Nanobody variants against Subtilisin inhibitor-like protein 7

The target is Subtilisin inhibitor-like protein 7 from Streptomyces ambofaciens.

Target sequence: SLHAPSALVLTVGHGESAATAVPLRAVTLTCAPTASGTHPATVSACAELRGAGGDFDALAADAGVMCTREYAPVVVTVDGVWQGRRLSYERTFANECVKNAGSSSVFTF

Starting nanobody, with residues numbered sequentially along each chain: QLQLVESGGGLVQAGGSMRLSCAASRNIDDILVGWHRQAPGKQRELVAKIFEDFTSYADSVKGRFTISRDNTKNTVYLQMNSLKVEDTAVYYCAAIDIGSEEQYWGQGTQVTVSS

This is the structural model for those sequences.
Amino acid sequence: SLHAPSALVLTVGHGESAATAVPLRAVTLTCAPTASGTHPATVSACAELRGAGGDFDALAADAGVMCTREYAPVVVTVDGVWQGRRLSYERTFANECVKNAGSSSVFTF
Amino acid sequence: QLQLVESGGGLVQAGGSMRLSCAASRNIDDILVGWHRQAPGKQRELVAKIFEDFTSYADSVKGRFTISRDNTKNTVYLQMNSLKVEDTAVYYCAAIDIGSEEQYWGQGTQVTVSS
């Protein structure tokens, strides 16, 4: 069968924006034809992205976790191809706890 | 260990072109490589990055700069066209292994754009 490619490179780095952050960690995530890559939770991340139609802003964020208000910003970038279309995305979190506090596996790496 | 050596910097007139090279000491197939720059008195900023055939650019350079790689030479290039005075900076090559927390940096190469 024919599937449009879905292959992404995700980074996380310390900083307030992708323009000023230096990547600290990078993982790969491939969702077509099967979930694979170095992302720690490829199957669930791919399922979440499919459920959100590739809209990273639609991924669930509130899991009821309490985080400190420490400002130590981290930025996640996503680059690649989703279902045959090029994408580029960035999102900044106030700190690592906030980044990891959502119910989504996609940002937890 | 990974060592990165930048070359290609220098003086260029506004509107001109220049190509920077970043030679890696080993295979770069599983390595994310980026070009960063730091102008006097400003923070270092990401200009462009590449992994395999995926590329990304800062808004300030889109359409003018092109990042590319030659895996047979373990080298990443930054082609800079339509250069502006605000592109003046020290340009650094940086790399991270996929799945790793280790970053590697070159020593930098000066690019000066005169009006």
């Amino acid at each position: 069968s024919l599937h449009a490619p879905s292959a992404l490179v995700l980074t996380v780095g310390h900083g307030e924006s992708a323009a000023t952050a230096v990547p600290l960690r990078a993982v790969t995530l491939t969702c077509a034809p099967t979930a694979s890559g170095t992302h720690p939770a490829t199957v669930s991340a791919c399922a979440e992205l499919r459920g959100a139609g590739g809209d990273f802003d639609a991924l669930a964020a509130d899991a009821g976790v309490m985080c400190t208000r420490e400002y130590a910003p981290v930025v996640v970038t996503v680059d690649g191809v989703w279902q045959g279309r090029r994408l580029s995305y960035e999102r900044t979190f106030a700190n690592e706890c906030v980044k990891n506090a959502g119910s989504s596996s996609v940002f937890t790496f | 260990q990974l060592q990165l050596v930048e070359s290609g910097g220098g003086l260029v007139q506004a509107g001109g072109s220049m190509r920077l090279s970043c030679a890696a000491s080993r295979n770069i197939d599983d390595i994310l490589v980026g070009w960063h720059r730091q102008a006097p008195g400003k923070q270092r900023e990401l200009v462009a990055k590449i992994f395999e055939d995926f590329t990304s650019y800062a808004d300030s350079v889109k359409g003018r700069f092109t990042i590319s790689r030659d895996n047979t030479k373990n080298t990443v290039y930054l082609q800079m066209n339509s250069l502006k005075v605000e592109d003046t900076a020290v340009y650094y090559c940086a790399a991270i292994d996929i799945g790793s927390e280790e970053q590697y940096w070159g020593q930098g190469t000066q690019v000066t754009v005169s009006s």

All structures and all gains or losses in binding are computed predictions, with no measurement behind them.

1. The first variant changes L to N at position 32 in CDR1 and S to E at position 100 in CDR3. The modelled interaction gets weaker. Neither the variant nor the starting design can be placed reliably on the target, so contacts cannot explain the loss. The starting design remains the running best.

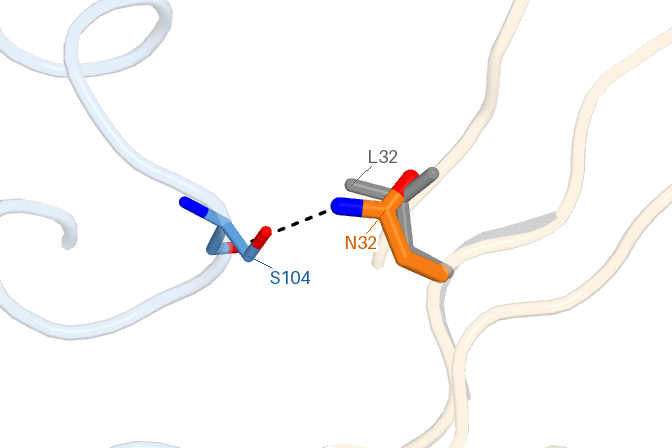
L to N at position 32 is shown near target S104, with the old binder overlaid on the new pose, the old side chain gray, the new one orange and the target residue blue. These views use one predicted model apiece and draw its polar contacts as dashes; the text follows the consensus of the predictions, so the two can differ.

2. Next come I to Y at position 31 in CDR1 and Q to A at position 103 in CDR3. Together they are predicted to be harmful. One adds an aromatic ring and the other removes an amide, but the binding geometry is too uncertain to say which matters. Both are dropped.

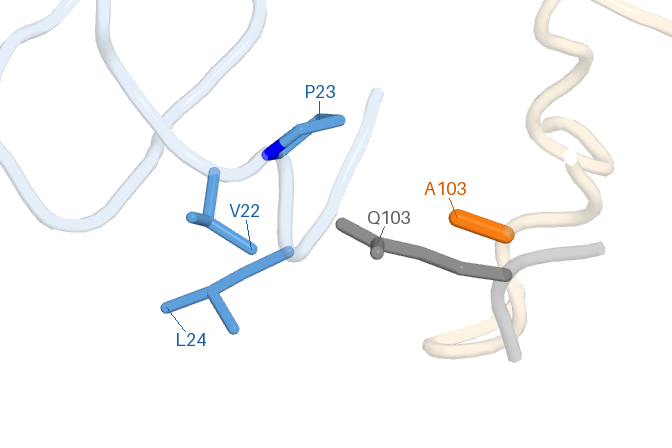
Q to A at position 103 is shown with target V22, P23 and L24.

3. Within CDR3, I to R at position 98 is paired with Q to Y at position 103, and the modelled interface deteriorates. Arginine puts a charge where there was only hydrocarbon, though no dependable structure links that to the result. The running best is still the start.

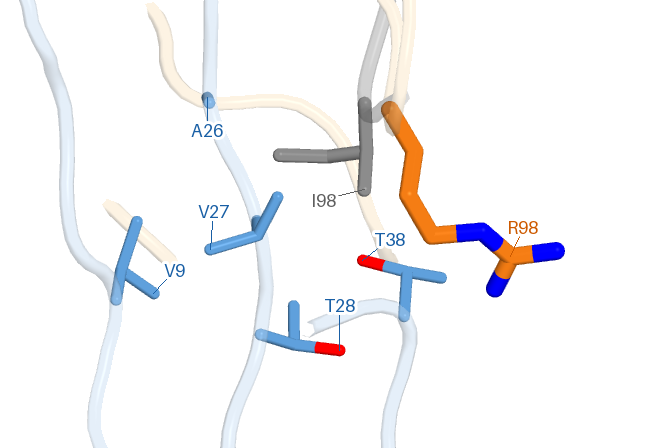
I to R at position 98 appears with target V9, A26, V27, T28 and T38.

4. This variant changes I to M at position 98, S to Y at position 100 and E to G at position 101, all in CDR3. The modelled interaction stays about the same. With the nanobody's placement still unsettled, harmless replacements cannot be told apart from ones that cancel. None is carried forward.

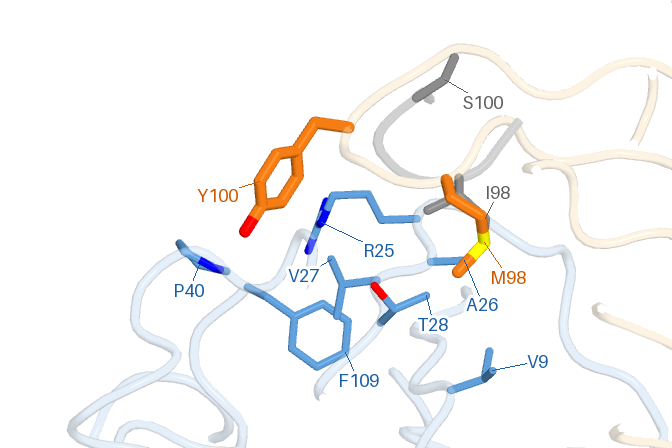
I to M at position 98 and S to Y at position 100 are drawn with target residues including V9, R25, A26, V27 and T28.

5. F to I at position 54 in CDR2 is combined with I to M at position 98 in CDR3. The modelled interface improves greatly, giving a new running best. The nanobody now has a well-defined placement: its I54 rests against target V9, D79 and G80, while its M98 lies across target strand residues V9, A26, V27 and T28. The smaller isoleucine may fit where a phenyl ring cannot, and flexible methionine may follow the strand surface well. M98 brings no net gain in variant 4, which suggests that I54 matters, but neither replacement is tested alone.

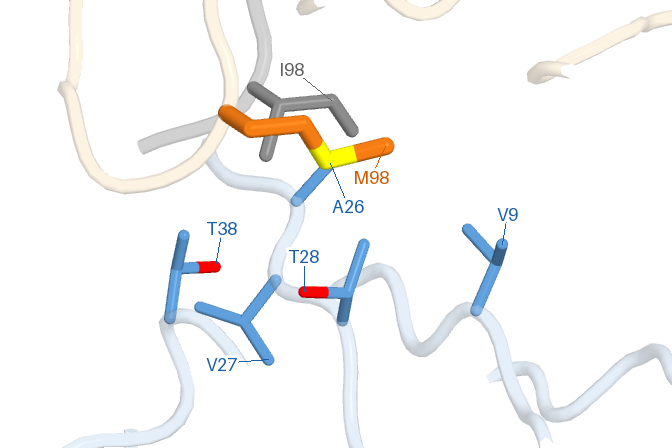
I to M at position 98 is shown among target V9, A26, V27, T28 and T38.

6. CDR3 receives M to I at position 98 and E to R at position 101, a pair predicted to be harmful. Binder E101 forms a salt bridge with target R25, whereas R101 brings two positive charges together. Binder I98 keeps target A26, V27 and T28 but trades V9 for T38. Elsewhere, binder L32 and I54 lose their packing against target A26 and V9, respectively, and binder Q103 loses its hydrogen bond to the target P23 backbone. Repulsion and a poorer fit could both contribute. The running best is unchanged.

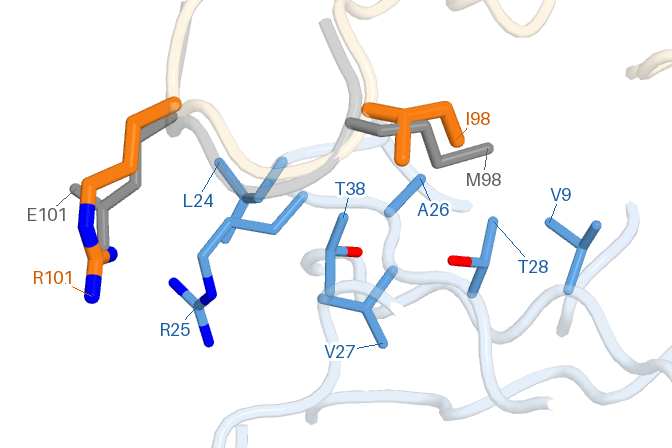
M to I at position 98 and E to R at position 101 appear with target V9, T38 and the stretch from L24 to T28.

7. With T to D at position 55 in CDR2 and D to Y at position 97 in CDR3, the modelled interaction gets stronger. Binder T55 only grazes target R86, whereas D55 makes a backbone hydrogen bond to it, a bond that need not depend on an acidic side chain. Binder position 97 just brushes target A26 before and after, and binder S56 loses its hydrogen bond to target D79. These contacts do not settle which replacement helps. Both enter the running best.

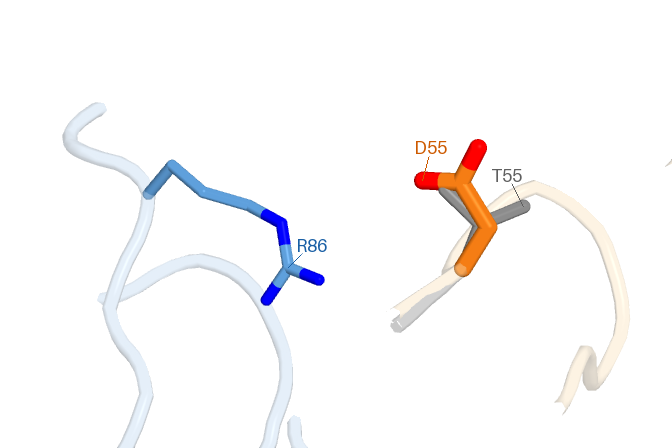
T to D at position 55 is shown beside target R86.

8. The replacements are S to G at position 100 and Q to L at position 103, both in CDR3. They are predicted to be harmless, with no real gain. Binder position 100 stays at the fringe of target L24, R25 and A26. Binder L103 still lies against target P23 but cannot make glutamine's hydrogen bond to its backbone, and binder I96 loses its packing there. That bond therefore seems dispensable when a nonpolar side chain covers the proline. The running best stands.

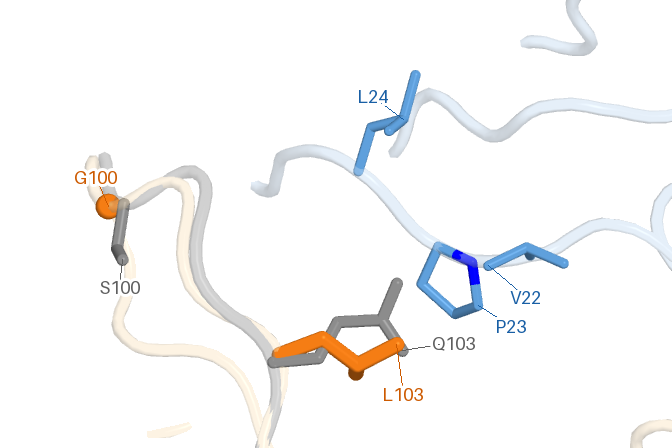
Q to L at position 103 and S to G at position 100 are drawn with target V22, P23 and L24.

9. S to A at position 56 in CDR2 comes with E to G at position 101 in CDR3, and the modelled interface is essentially unchanged. Binder A56 sits against target D79, which serine only skims. Binder G101 gives up the salt bridge to target R25. Binder Q103 gains a hydrogen bond to the target L24 backbone, and binder I96 shifts its packing from target P23 to A26, where binder L32 loses its hold. Either the salt bridge is worth little or the new contacts offset it. Neither replacement is kept.

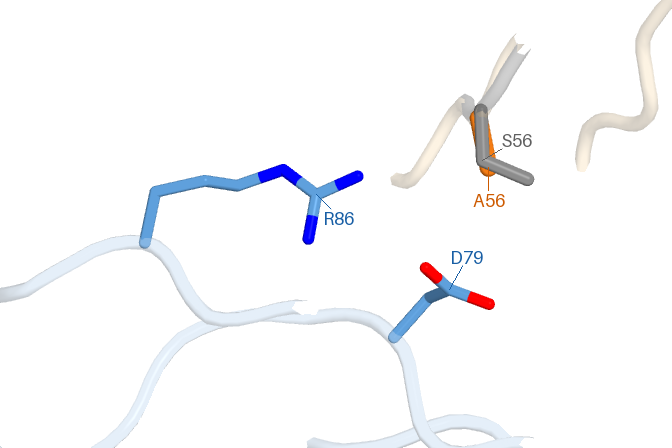
S to A at position 56 appears with target D79 and R86.

10. This variant changes L to Q at position 32 in CDR1 and F to D at position 51 in CDR2. The modelled interface deteriorates sharply. In the running best, binder L32 meets target A26 and binder F51 covers target V9 and T28, but the variant has no reliable placement at all. Polar and charged groups probably suit this largely nonpolar patch poorly, although their separate shares are unknown. The variant is discarded.

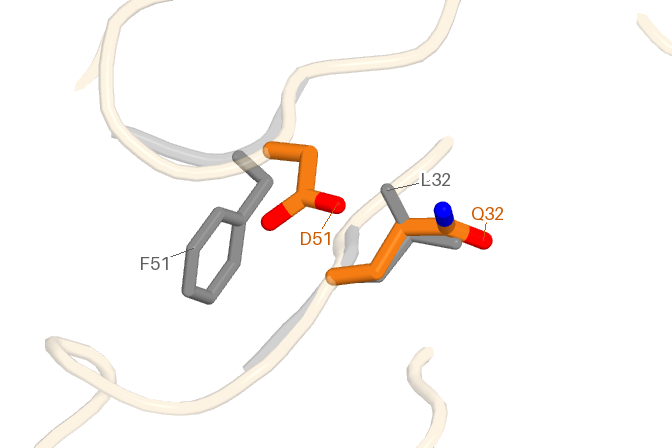
F to D at position 51 and L to Q at position 32 are shown with the old binder overlaid on the new pose and no target residue near enough to draw.

11. D to V at position 53 and D to T at position 55 in CDR2 accompany Q to V at position 103 in CDR3. The modelled interaction gets slightly stronger, and this becomes the running best. Binder V103 gives up the hydrogen bond to target P23 but nestles against both P23 and L24, a plausible nonpolar match. Binder position 53 has no consistent target contact in either form. Binder T55 keeps the backbone bond to target R86, so aspartate is not needed for it. Binder S56 regains its bond to target D79, and binder I96 takes over from L32 against target A26. No single replacement can be credited.

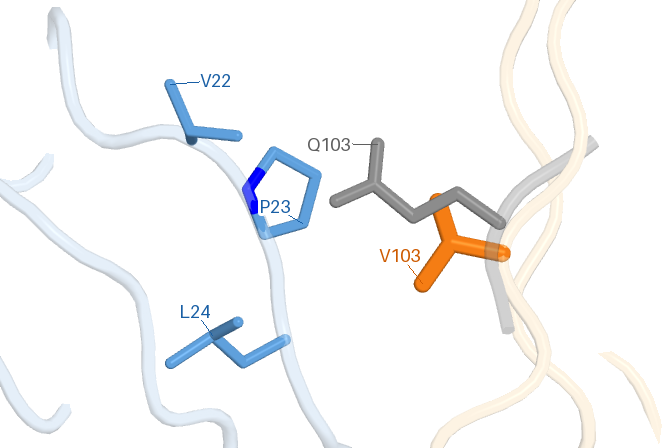
Q to V at position 103 is drawn with target V22, P23 and L24.

12. L to F at position 32 in CDR1 and V to Y at position 53 in CDR2 are together predicted to be harmful. Binder F32 presses against target V9, T11 and A26, which leucine only brushes, while binder Y53 finds no lasting partner. However, binder I54 loses target V9, binder V103 loses target P23, and binder S56 loses its bond to target D79. The larger ring may gain its contacts by displacing other parts of the interface. The running best stays.

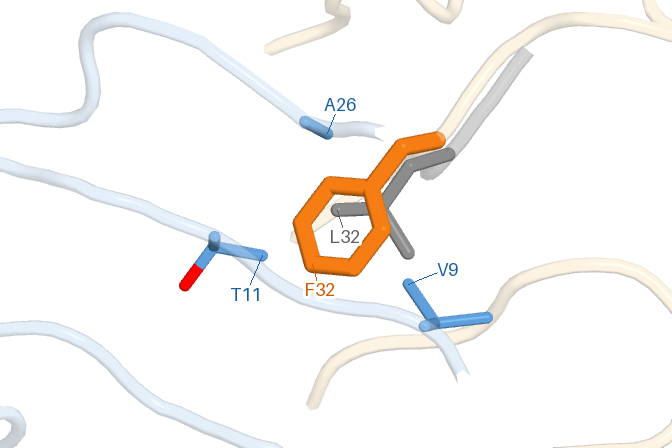
L to F at position 32 is shown with target V9, T11 and A26.

13. Here F to D at position 51 in CDR2 joins Y to I at position 97 and M to I at position 98 in CDR3. The modelled interaction gets weaker. Binder D51 hardly reaches target V9 and no longer covers T28. Binder I97 loses a faint contact with target A26, while binder I98 keeps methionine's partners. Binder V53 gains target A7, but binder I54 loses target G80 and binder S56 its bond to target D79. Removal of the phenyl ring is a likely cause, consistent with variant 10, though it is not isolated. Nothing is carried forward.

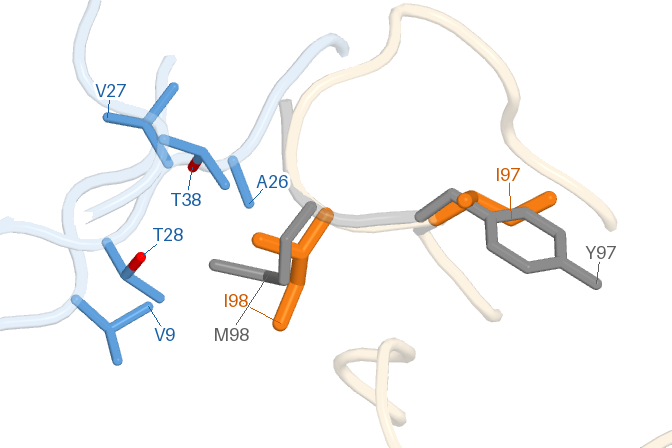
M to I at position 98 and Y to I at position 97 appear with target V9, A26, V27, T28 and T38.

14. CDR3 takes I to L at position 96 and M to I at position 98, and the modelled interface deteriorates. Binder L96 exchanges target P23 for L24, and binder I98 exchanges target V27 for T38. Target L24 also gains binder E101 but loses binder V103, and binder I54 comes away from target V9. Both replacements stay nonpolar, so side-chain shape is the likelier explanation. The running best keeps I96 and M98.

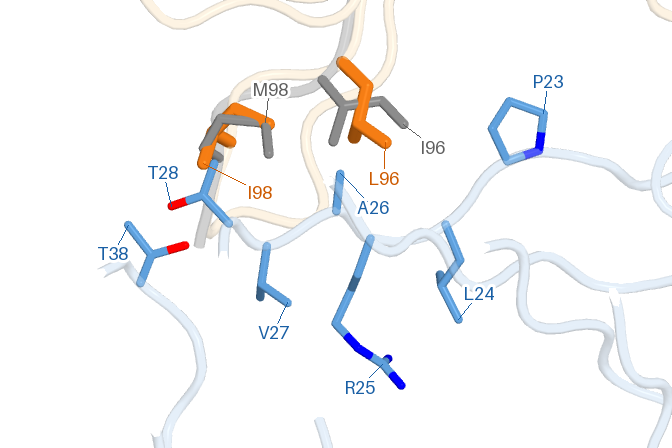
M to I at position 98 and I to L at position 96 are drawn with target P23 through T28, and T38.

15. S to A at position 56 in CDR2 is paired with S to Y at position 100 in CDR3. The modelled interaction holds about level. Binder A56 swaps a hydrogen bond to target D79 for packing against it, and binder I96 loses target P23. Despite its size, binder Y100 only skims target L24, R25 and A26, as serine does, which suggests that this side chain contributes little. Neither replacement is retained.

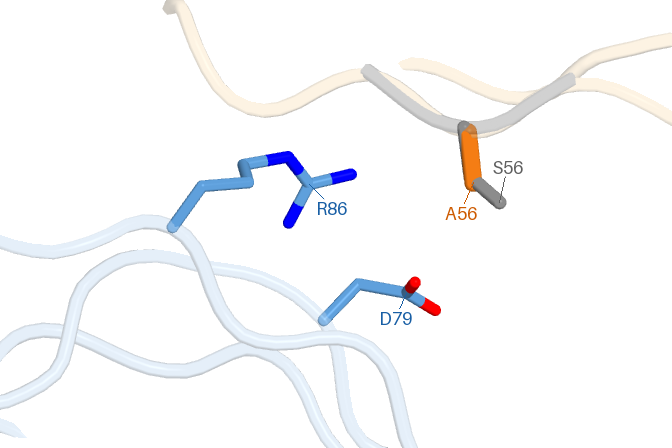
S to A at position 56 is shown beside target D79 and R86.

The overall best is variant 11, whose modelled interaction is far stronger than that of the start and whose interface is predicted with confidence. It carries D to V at position 53, F to I at position 54, D to Y at position 97, I to M at position 98 and Q to V at position 103.

Final sequence: QLQLVESGGGLVQAGGSMRLSCAASRNIDDILVGWHRQAPGKQRELVAKIFEVITSYADSVKGRFTISRDNTKNTVYLQMNSLKVEDTAVYYCAAIYMGSEEVYWGQGTQVTVSS

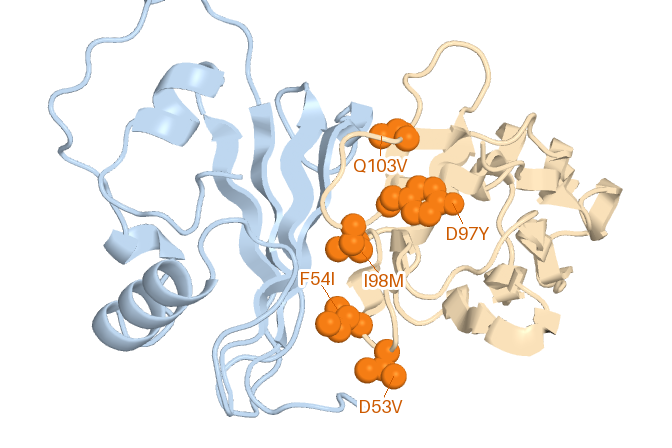
The whole final complex shows the target in pale blue and the binder in pale orange, with side chains that differ from the start as orange spheres.

The predictions favor a binder that covers the target's strands with well-fitted nonpolar side chains. In CDR2, this means aromatic F51 against target V9 and T28, and aliphatic I54 against target V9, D79 and G80. In CDR3, it means I96 against target P23, R25 and A26, flexible M98 along target A26 to T28, and a residue such as V103 against target P23 and L24. Binder framework residues W105 and Q43 extend the packing to target P23 and T20, respectively.

Polar contacts surround this patch. Binder L46 and G99 pair backbone to backbone with target A19 and A26, respectively, and binder K49 forms a hydrogen bond to target T77 and a salt bridge to D79, though no variant tests these positions. Binder position 55 makes its backbone bond to target R86 as either threonine or aspartate. Binder S56 and E101 complement target D79 and R25, yet appear to tolerate alanine and glycine, respectively, and position 100 accepts small or large neutral side chains.

Because every variant combines replacements, what to avoid is inferred. The predictions disfavor aspartate at binder position 51, isoleucine in place of methionine at 98, a positive charge at 101 facing target R25, and either an amide or a bulky ring in place of leucine at 32.